# Nanobody substitutions at the surface of a DUF1491 protein

An arginine in an aspartate-flanked loop marked the modeled binding site on the target, a DUF1491 domain-containing protein from Hyphomonadaceae. All structures and binding outcomes were computed rather than measured.

Target sequence: MPTQIWVEALIRRAQLAGAAGFVVHAGDAARGDVVIKVADLSGGARVYVPRTGMDGCRRFAALDAQGVGPDEASADDYFNRARQRDADVWLVEIEDPQGRHFLTEPVEP

Starting nanobody: EVQLVESGGGLVQPGGSLRLSCAASGRTFSIRAMGWFRQAPGQEREFVALINLSSGITDYSDSAKGRFTISRDNAKNTVYLQMNSLKPEDTGVYFCAAAENFFSGFAYWGQGTQVTVSS

Computed backbone of the complex, before any changes:
Amino acid sequence: MPTQIWVEALIRRAQLAGAAGFVVHAGDAARGDVVIKVADLSGGARVYVPRTGMDGCRRFAALDAQGVGPDEASADDYFNRARQRDADVWLVEIEDPQGRHFLTEPVEP
Amino acid sequence: EVQLVESGGGLVQPGGSLRLSCAASGRTFSIRAMGWFRQAPGQEREFVALINLSSGITDYSDSAKGRFTISRDNAKNTVYLQMNSLKPEDTGVYFCAAAENFFSGFAYWGQGTQVTVSS
Repeated sequence: MPTQIWVEALIRRAQLAGAAGFVVHAGDAARGDVVIKVADLSGGARVYVPRTGMDGCRRFAALDAQGVGPDEASADDYFNRARQRDADVWLVEIEDPQGRHFLTEPVEP
Repeated sequence: EVQLVESGGGLVQPGGSLRLSCAASGRTFSIRAMGWFRQAPGQEREFVALINLSSGITDYSDSAKGRFTISRDNAKNTVYLQMNSLKPEDTGVYFCAAAENFFSGFAYWGQGTQVTVSS
């Protein structure tokens, strides 16, 4: 599955549930990596990044333990650093007062 | 088409070190991630380490953290796995793998190189 299609599906799932989704930075359409920010619209945010499971399956992890979040400013700083490290990265924002991420892959606690 | 060739496996005593190499050839511009898996006899293949070829960000299994380091050459055609403080449970065939992105899985695999840790 190309990265662009995966991103579009995520945003559509968020929109169908009454949340908002936006592409903050479009990366490489076929092969770009992804970073997902979920903003709660009350000044809080969490950032999710891909991880690889023991069986090679894709999953996501929140970066809370790494000091990214809970404030939106720290999440935005991470977005800026990620963009500087990788011009091909997709930066996606989900806005949901309940803080839902809408990822279908397993998410680590 | 991408081809992956591993090297550097061998026999080593517990506590020892080995360095594995994986050389990629063919349409290497299309790959975004390279990594290592291992398989012990009678076990399922398990993830060891991955490097994002665009960002240089690495990911490790719990068993590899602190002991193994994945790295790459400047041309992004060869990745290395430095394995330190080796234990008997690290014994297995180590496979190099490559992916075009993080969502389609690993499409390309090497033939594997044997690592044996035994006293």

Numbering ran sequentially along each chain, not by an antibody scheme. Each step modified the reference, the best design so far, which was initially the starting nanobody.

## The CDR loops around target Arg31 and Asp33

Step 1 combined Phe29→Trp, Ser30→Pro, Phe102→Tyr and Phe106→Leu. In CDR1, Phe29 had grazed target Arg31 and the Ser30 backbone had hydrogen-bonded to it; in CDR3, Phe102 had rested on target Asp33 and Phe106 had brushed target Gly56. The set was predicted to reduce affinity relative to the reference. No reliable pose emerged, possibly because proline constrained the CDR1 backbone.

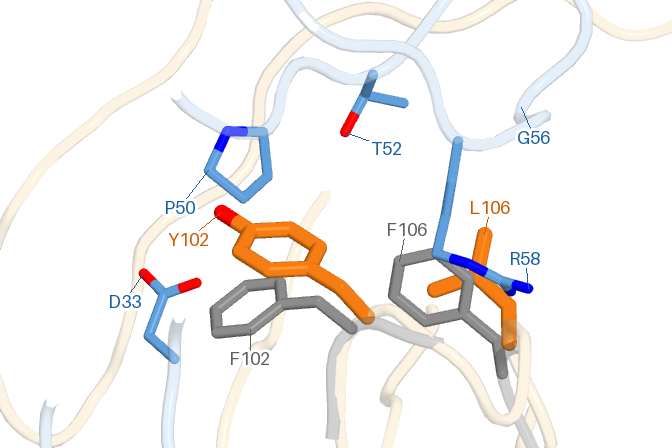
Phe102→Tyr and Phe106→Leu with target Asp33 and Gly56, showing old side chains gray, new ones orange and target residues blue. The close-ups each come from a single predicted structure, whose polar contacts are dashed; a bond that most other predictions lack is treated as absent in the text.

Step 2 made Arg32→Val, Ser55→Asp and Asn101→Tyr. Arg32 had formed salt bridges with target Asp28 and Asp88 and, like Asn101, lain against target Arg31; Ser55 in CDR2 had contacted target Asp86. Once these were made, the predicted interaction was severely undermined. The binder could not be placed confidently, and its new aspartate may have repelled Asp86.

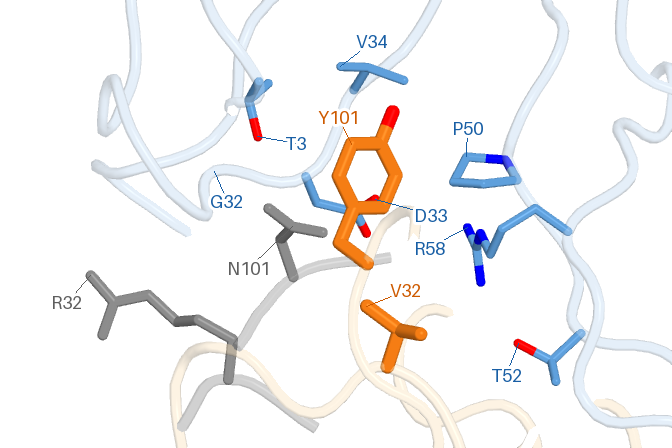
Asn101→Tyr and Arg32→Val with target Gly32, Asp33 and Arg58.

Step 3 introduced Arg32→Gln, Phe103→Tyr and Phe106→Leu. Phe103 had nestled among target Thr3, Trp6, Val34 and Arg58. In summary, the prediction was a large setback. The new contacts were unresolved, although a hydroxyl might have suited that partly hydrophobic patch poorly.

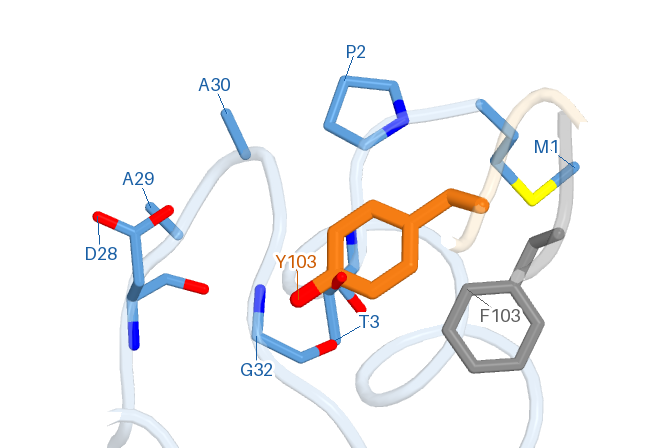
Phe103→Tyr, overlaid on the reference pose, with target Met1, Pro2 and Thr3.

Step 4 combined Ser30→Arg, Ala33→Asp, Asn52→Thr and Ala99→Ile. Asn52 in CDR2 had hydrogen-bonded to target Asp33, whereas neither alanine had a steady partner. Compared with the reference, the variant was predicted to lose much affinity. It had no dependable pose; adding a carboxylate near an acidic target loop was one plausible cause.

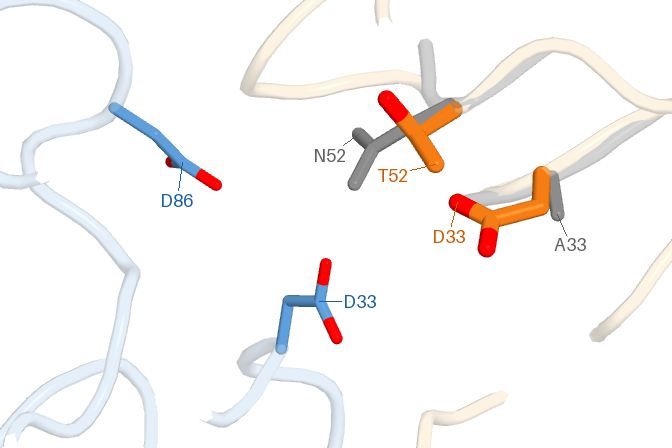
Asn52→Thr and Ala33→Asp, overlaid on the reference pose, with target Asp33 and Asp86.

Step 5 made Ser30→Leu, Asn52→Thr and Ile57→Asp. The first two positions had hydrogen-bonded to the target loop, and Ile57 in CDR2 had leaned on Arg85 in a target helix. With these in place, modeled binding was greatly weakened and the orientation uncertain. Aspartate could in principle pair with Arg85, but lost packing or repulsion from target Asp86 may have mattered more.

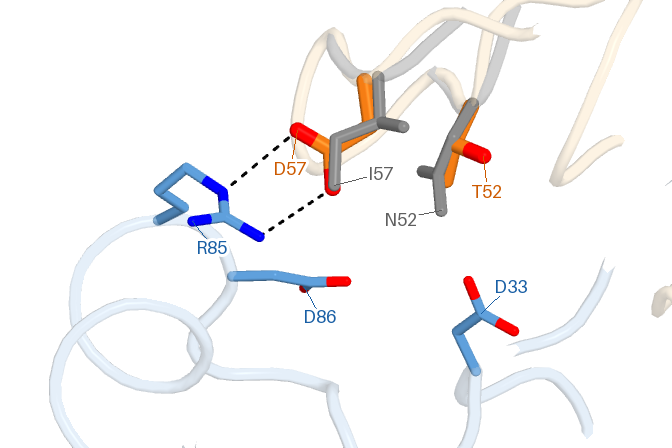
Ile57→Asp and Asn52→Thr with target Asp33, Arg85 and Asp86.

Step 6 introduced Phe29→Glu, Arg32→Gln, Phe103→Val and Ser104→Tyr. Ser104 had only skimmed target Arg58, next to the broad contact made by Phe103. The computed result was a major setback, without a credible pose. Valine was perhaps too short to fill the space beside target Trp6.

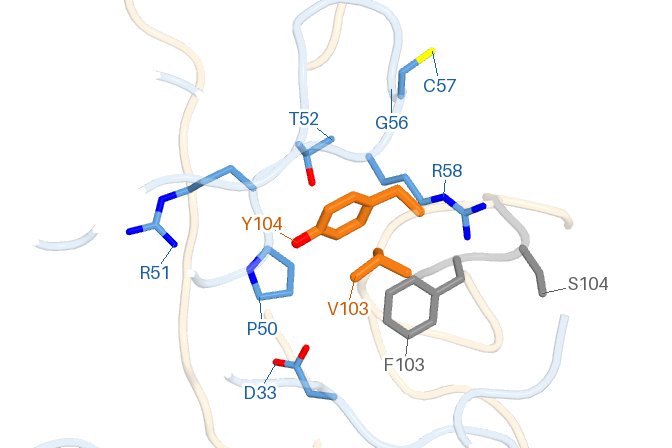
Phe103→Val and Ser104→Tyr, overlaid on the reference pose, with target Pro50 and Arg58.

Step 7 combined Asn52→Thr, Asn101→Tyr and Phe103→Leu, at positions whose target partners had included Asp33, Arg31 and Trp6, respectively. The set was predicted to reduce affinity sharply. No contacts could be assigned. Leucine remained hydrophobic but lacked the flat ring, which may have loosened the packing.

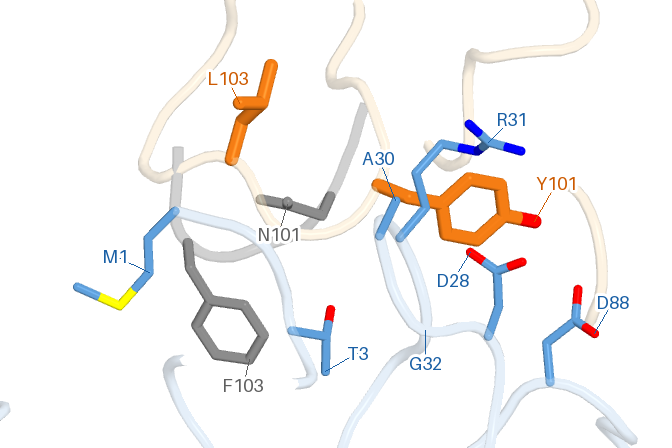
Phe103→Leu and Asn101→Tyr, overlaid on the reference pose, with target Thr3 and Arg31.

Step 8 made Ile31→Leu, Ala33→Glu, Asn52→Thr and Ala99→Asn. Only Asn52 had held a steady contact, with target Asp33. Once these were made, the predicted interaction was badly undermined, leaving no trustworthy pose. As in step 4, an acid at binder position 33 may have been repelled by the target's aspartates.

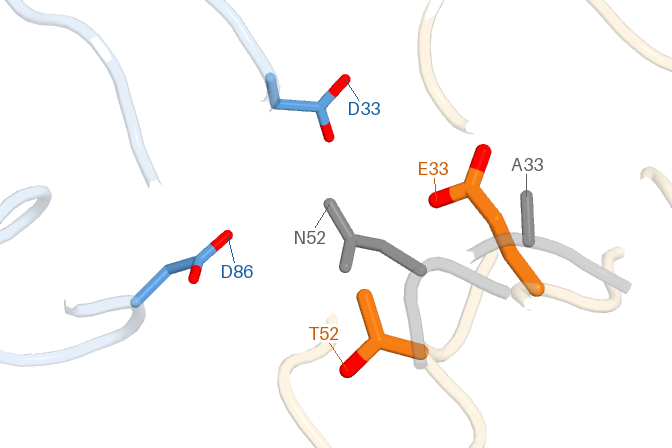
Asn52→Thr and Ala33→Glu with target Asp33 and Asp86.

Step 9 introduced Arg32→Lys, Ile57→Asp and Ser104→Thr. The old residues had, respectively, bridged target Asp28 and Asp88, rested on Arg85 and grazed Arg58. The prediction amounted to a large setback. The pose was uncertain even with positive charge retained at binder position 32. Ile57→Asp, shared with step 5, was a suspect but was never tested alone.

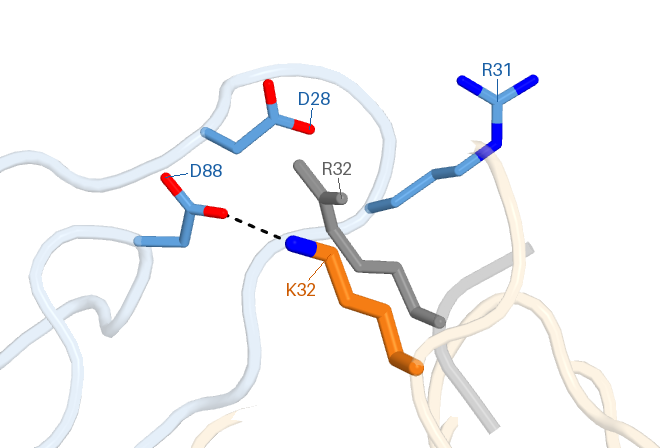
Arg32→Lys with target Asp28, Arg31 and Asp88.

Step 10 combined Phe29→Trp, Glu100→Ala and Phe102→Leu. Glu100 had lain against target Arg31, which Phe29 brushed, and Phe102 against target Asp33. Affinity was predicted to fall far below that of the reference. The smaller CDR3 side chains may have surrendered useful surface, but no reliable complex was available to show this.

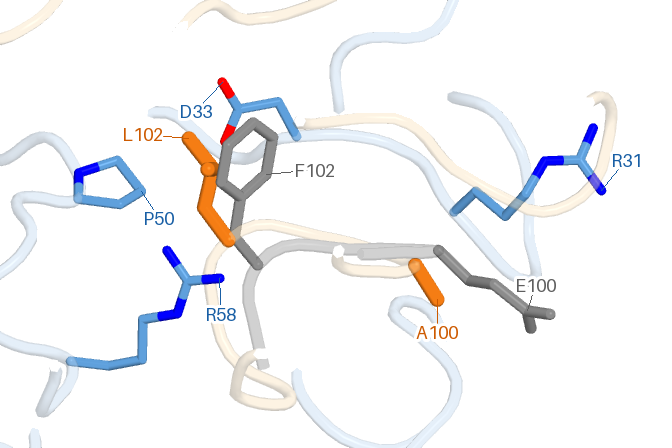
Phe102→Leu and Glu100→Ala with target Arg31, Asp33 and Pro50.

Step 11 made Asp59→His, Glu100→Gln, Asn101→Asp and Phe102→Asn. Asp59 in CDR2 had hydrogen-bonded to the backbone of target Thr52, while the others had covered target Arg31 and Asp33. After these substitutions, modeled binding was much weaker and the placement unresolved. Loss of the Phe102 ring was again a possible contributor. The starting nanobody remained the reference.

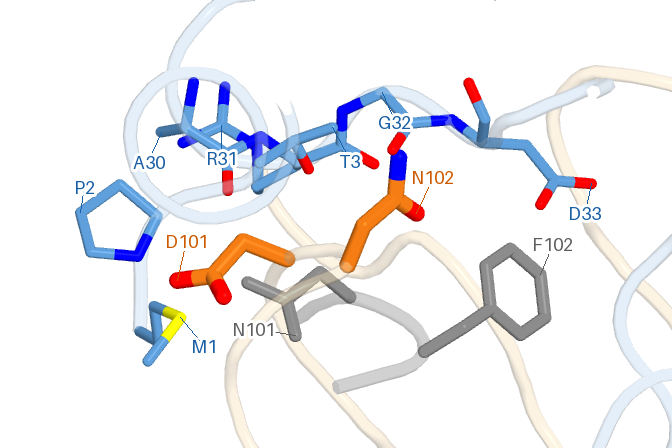
Asn101→Asp and Phe102→Asn, overlaid on the reference pose, with target Arg31 and Asp33.

Step 12 introduced Arg32→Gln, Asn52→Lys, Leu53→Tyr and Ser104→Glu. Arg32, despite its salt bridges, had held a positive charge close to target Arg31. Asn52 had bonded to target Asp33, Leu53 had lacked a steady partner, and Ser104 had skimmed target Arg58. In summary, this was a predicted improvement, and it became the reference.

Lys52 formed a salt bridge with target Asp33, Gln32 and Tyr53 settled against target Arg31, and the Glu104 backbone hydrogen-bonded to target Arg58. Binder Phe29, Ser54 and Asn101 gained hydrogen bonds, while some CDR3 packing was lost. The new charge pair and relief of arginine repulsion plausibly outweighed the lost bridges. Arg32→Gln had also appeared in steps 3 and 6, so it did not ensure a gain.

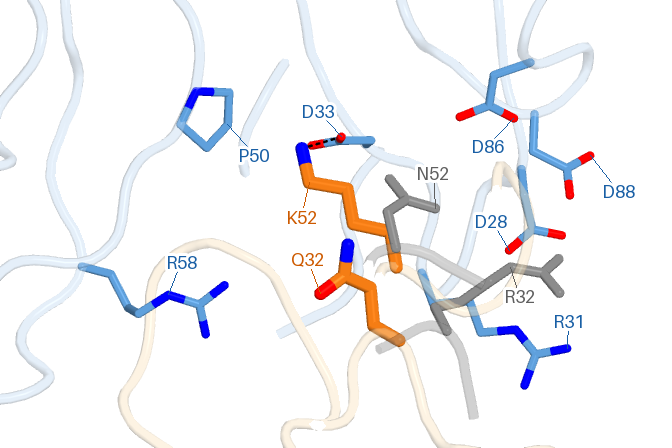
Arg32→Gln and Asn52→Lys with target Asp28, Arg31, Asp33 and Asp88.

## The rim beside target Arg31

Step 13 combined Ile31→Leu, Ala99→Gln and Glu100→Val. Ile31 and Glu100 had lightly touched target Arg31, as Ala99 had target Arg58. Compared with the reference, the set was predicted to enhance affinity, and it was carried forward.

Direct contacts did not explain the gain: Leu31 and Val100 stayed marginal, and Gln99 had no steady partner. Elsewhere, binder Gln32 gained hydrogen bonds to the target backbone at Arg31 and Gly32, and Asn101 exchanged its bond to target Arg58 for one to the backbone of target Met1. Gln32 and Tyr53 lost their packing against Arg31. The substitutions may have acted by reshaping the loops.

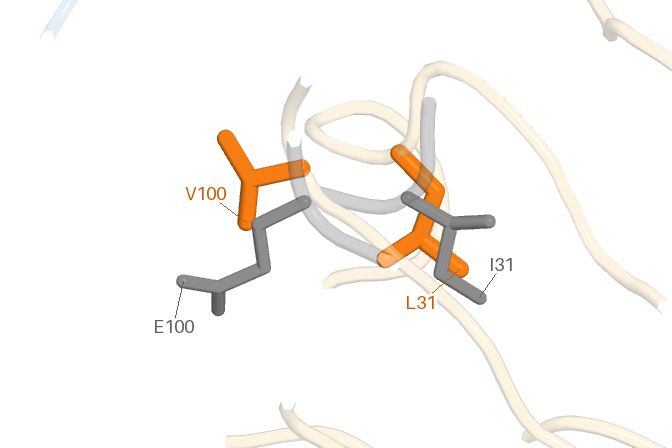
Ile31→Leu and Glu100→Val, with no target residue near enough to be drawn.

## The face toward target Asp33, Asp86 and Asp88, and its margins

Step 14 made Ala33→Arg, Gly56→Ser and Ile57→Gln. Binder Ala33 and Gly56 had made no steady contact, and Ile57 had rested on target Arg85. Once these were made, the predicted interaction was strengthened, and the variant became the reference.

Binder Arg33 formed a salt bridge with target Asp33, and Lys52 now also reached target Asp86. Gln57 kept the Arg85 contact, while Ser56 found no steady partner. Hydrogen bonds from Gln32 to target Gly32 and from Ser54 to target Asp88 disappeared. Better charge complementarity was a likely explanation, consistent with the setbacks of variants carrying acids at binder position 33.

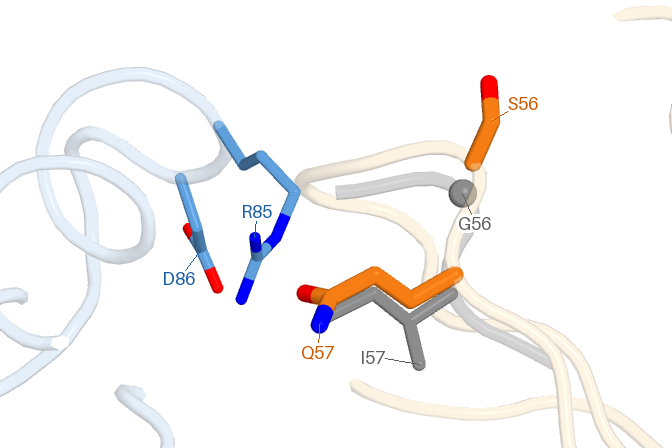
Ile57→Gln and Gly56→Ser with target Arg85 and Asp86.

Step 15 introduced Phe29→Asp, Ser30→Phe and Met34→Asn in CDR1. The Phe29 backbone had hydrogen-bonded to target Arg31, Ser30 had grazed it, and Met34 had lacked a steady contact. The computed change was roughly neutral, and the reference was kept. Asp29 and Phe30 only brushed Arg31, suggesting that these peripheral side chains contributed little here.

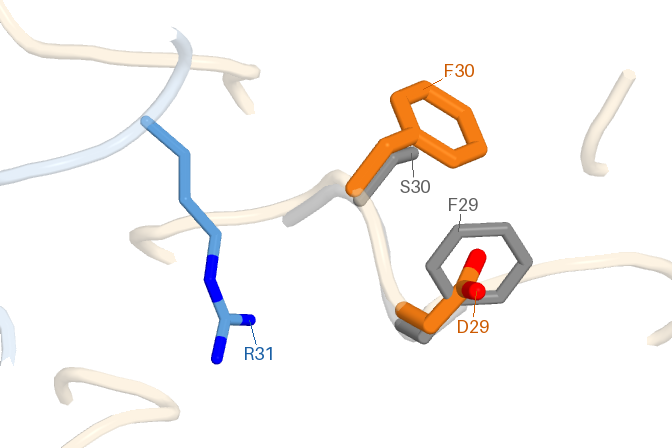
Phe29→Asp and Ser30→Phe with target Arg31.

Step 16 combined Lys52→Thr, Ser54→Tyr and Asp59→Asn. Lys52 had bridged target Asp33 and Asp86, Ser54 had bonded to Asp86 and contacted target Asp88, and Asp59 had paired with target Arg51. The set was predicted to roughly preserve affinity and was not adopted.

Thr52 scarcely reached target Asp33, but Tyr54 lay across target Asp86 and Asp88. Asn59 contacted target Arg51 and hydrogen-bonded to the Thr52 backbone, while binder Gln57 left target Arg85 to bond with target Tyr78. These contacts may have offset the lost salt bridges. Thr52 had previously accompanied only large setbacks, and binder Arg33 perhaps now made it tolerable.

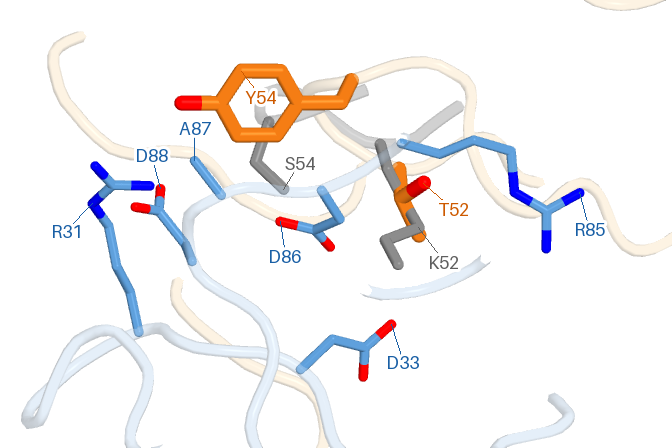
Ser54→Tyr and Lys52→Thr with target Asp33, Asp86 and Asp88.

Step 17 made Tyr53→Phe, Ser54→Asn and Phe106→Arg. Tyr53 and Phe106 had lightly touched target Arg31 and Thr52, respectively, and Ser54 had engaged target Asp86 and Asp88. With these in place, the predicted interaction was severely undermined, and no dependable pose remained. Arg106 may have been unwelcome near target Arg51 and Arg58, although its effect was not isolated.

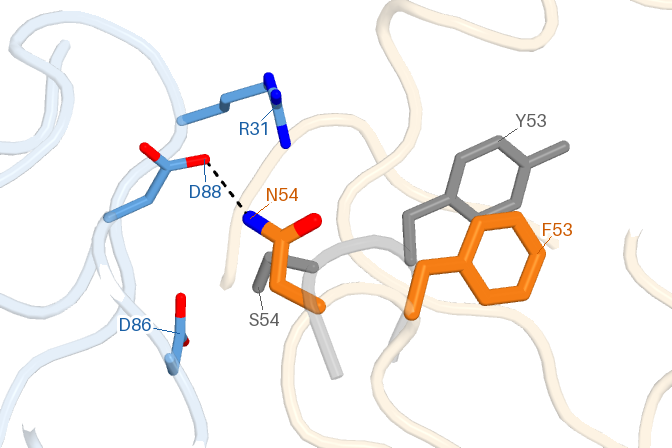
Ser54→Asn and Tyr53→Phe with target Arg31, Asp86 and Asp88.

## The interface as a whole

The best design came from step 14 and carried the substitutions of steps 12, 13 and 14. It was predicted to bind far better than the starting nanobody, with a confidently modeled interface.

Final sequence: EVQLVESGGGLVQPGGSLRLSCAASGRTFSLQRMGWFRQAPGQEREFVALIKYSSSQTDYSDSAKGRFTISRDNAKNTVYLQMNSLKPEDTGVYFCAAQVNFFEGFAYWGQGTQVTVSS

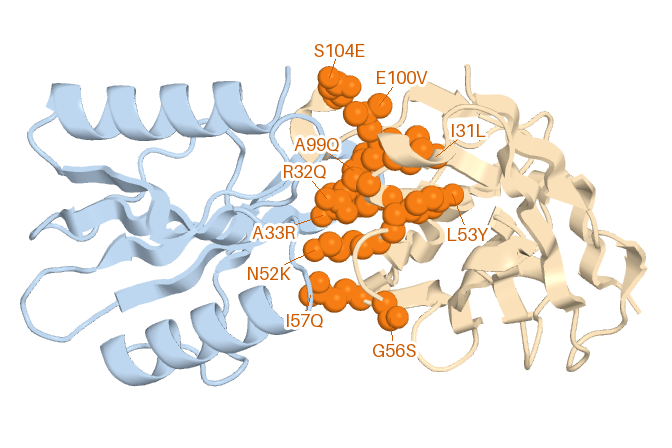
The final complex, with the target pale blue, the binder pale orange and side chains that differ from the start as orange spheres.

The predictions favored long, positive side chains at binder positions 33 and 52, facing target Asp33 and Asp86, although Lys52 was replaceable alongside other changes. Around target Arg31, they favored neutral Gln32 and backbone hydrogen bonds from CDR1. In CDR2, Ser54 and Ser55 met target Asp86, Gln57 lay against target Arg85, and Asp59 paired with target Arg51.

Aromatic rings supplied much of the modeled packing. Binder Phe102 lay on the target strands around Pro50 and Phe60, and Phe103 against target Thr3, Trp6, Val34 and Phe60. Framework Phe37 and Phe47, never varied, covered target Gly56, Thr52 and Met54.

Because substitutions always came in groups, individual effects remained inferences. Within that limit, the predictions favored retaining Phe102 and Phe103, and avoiding acids at binder positions 33, 55 and 57 and arginine at 106.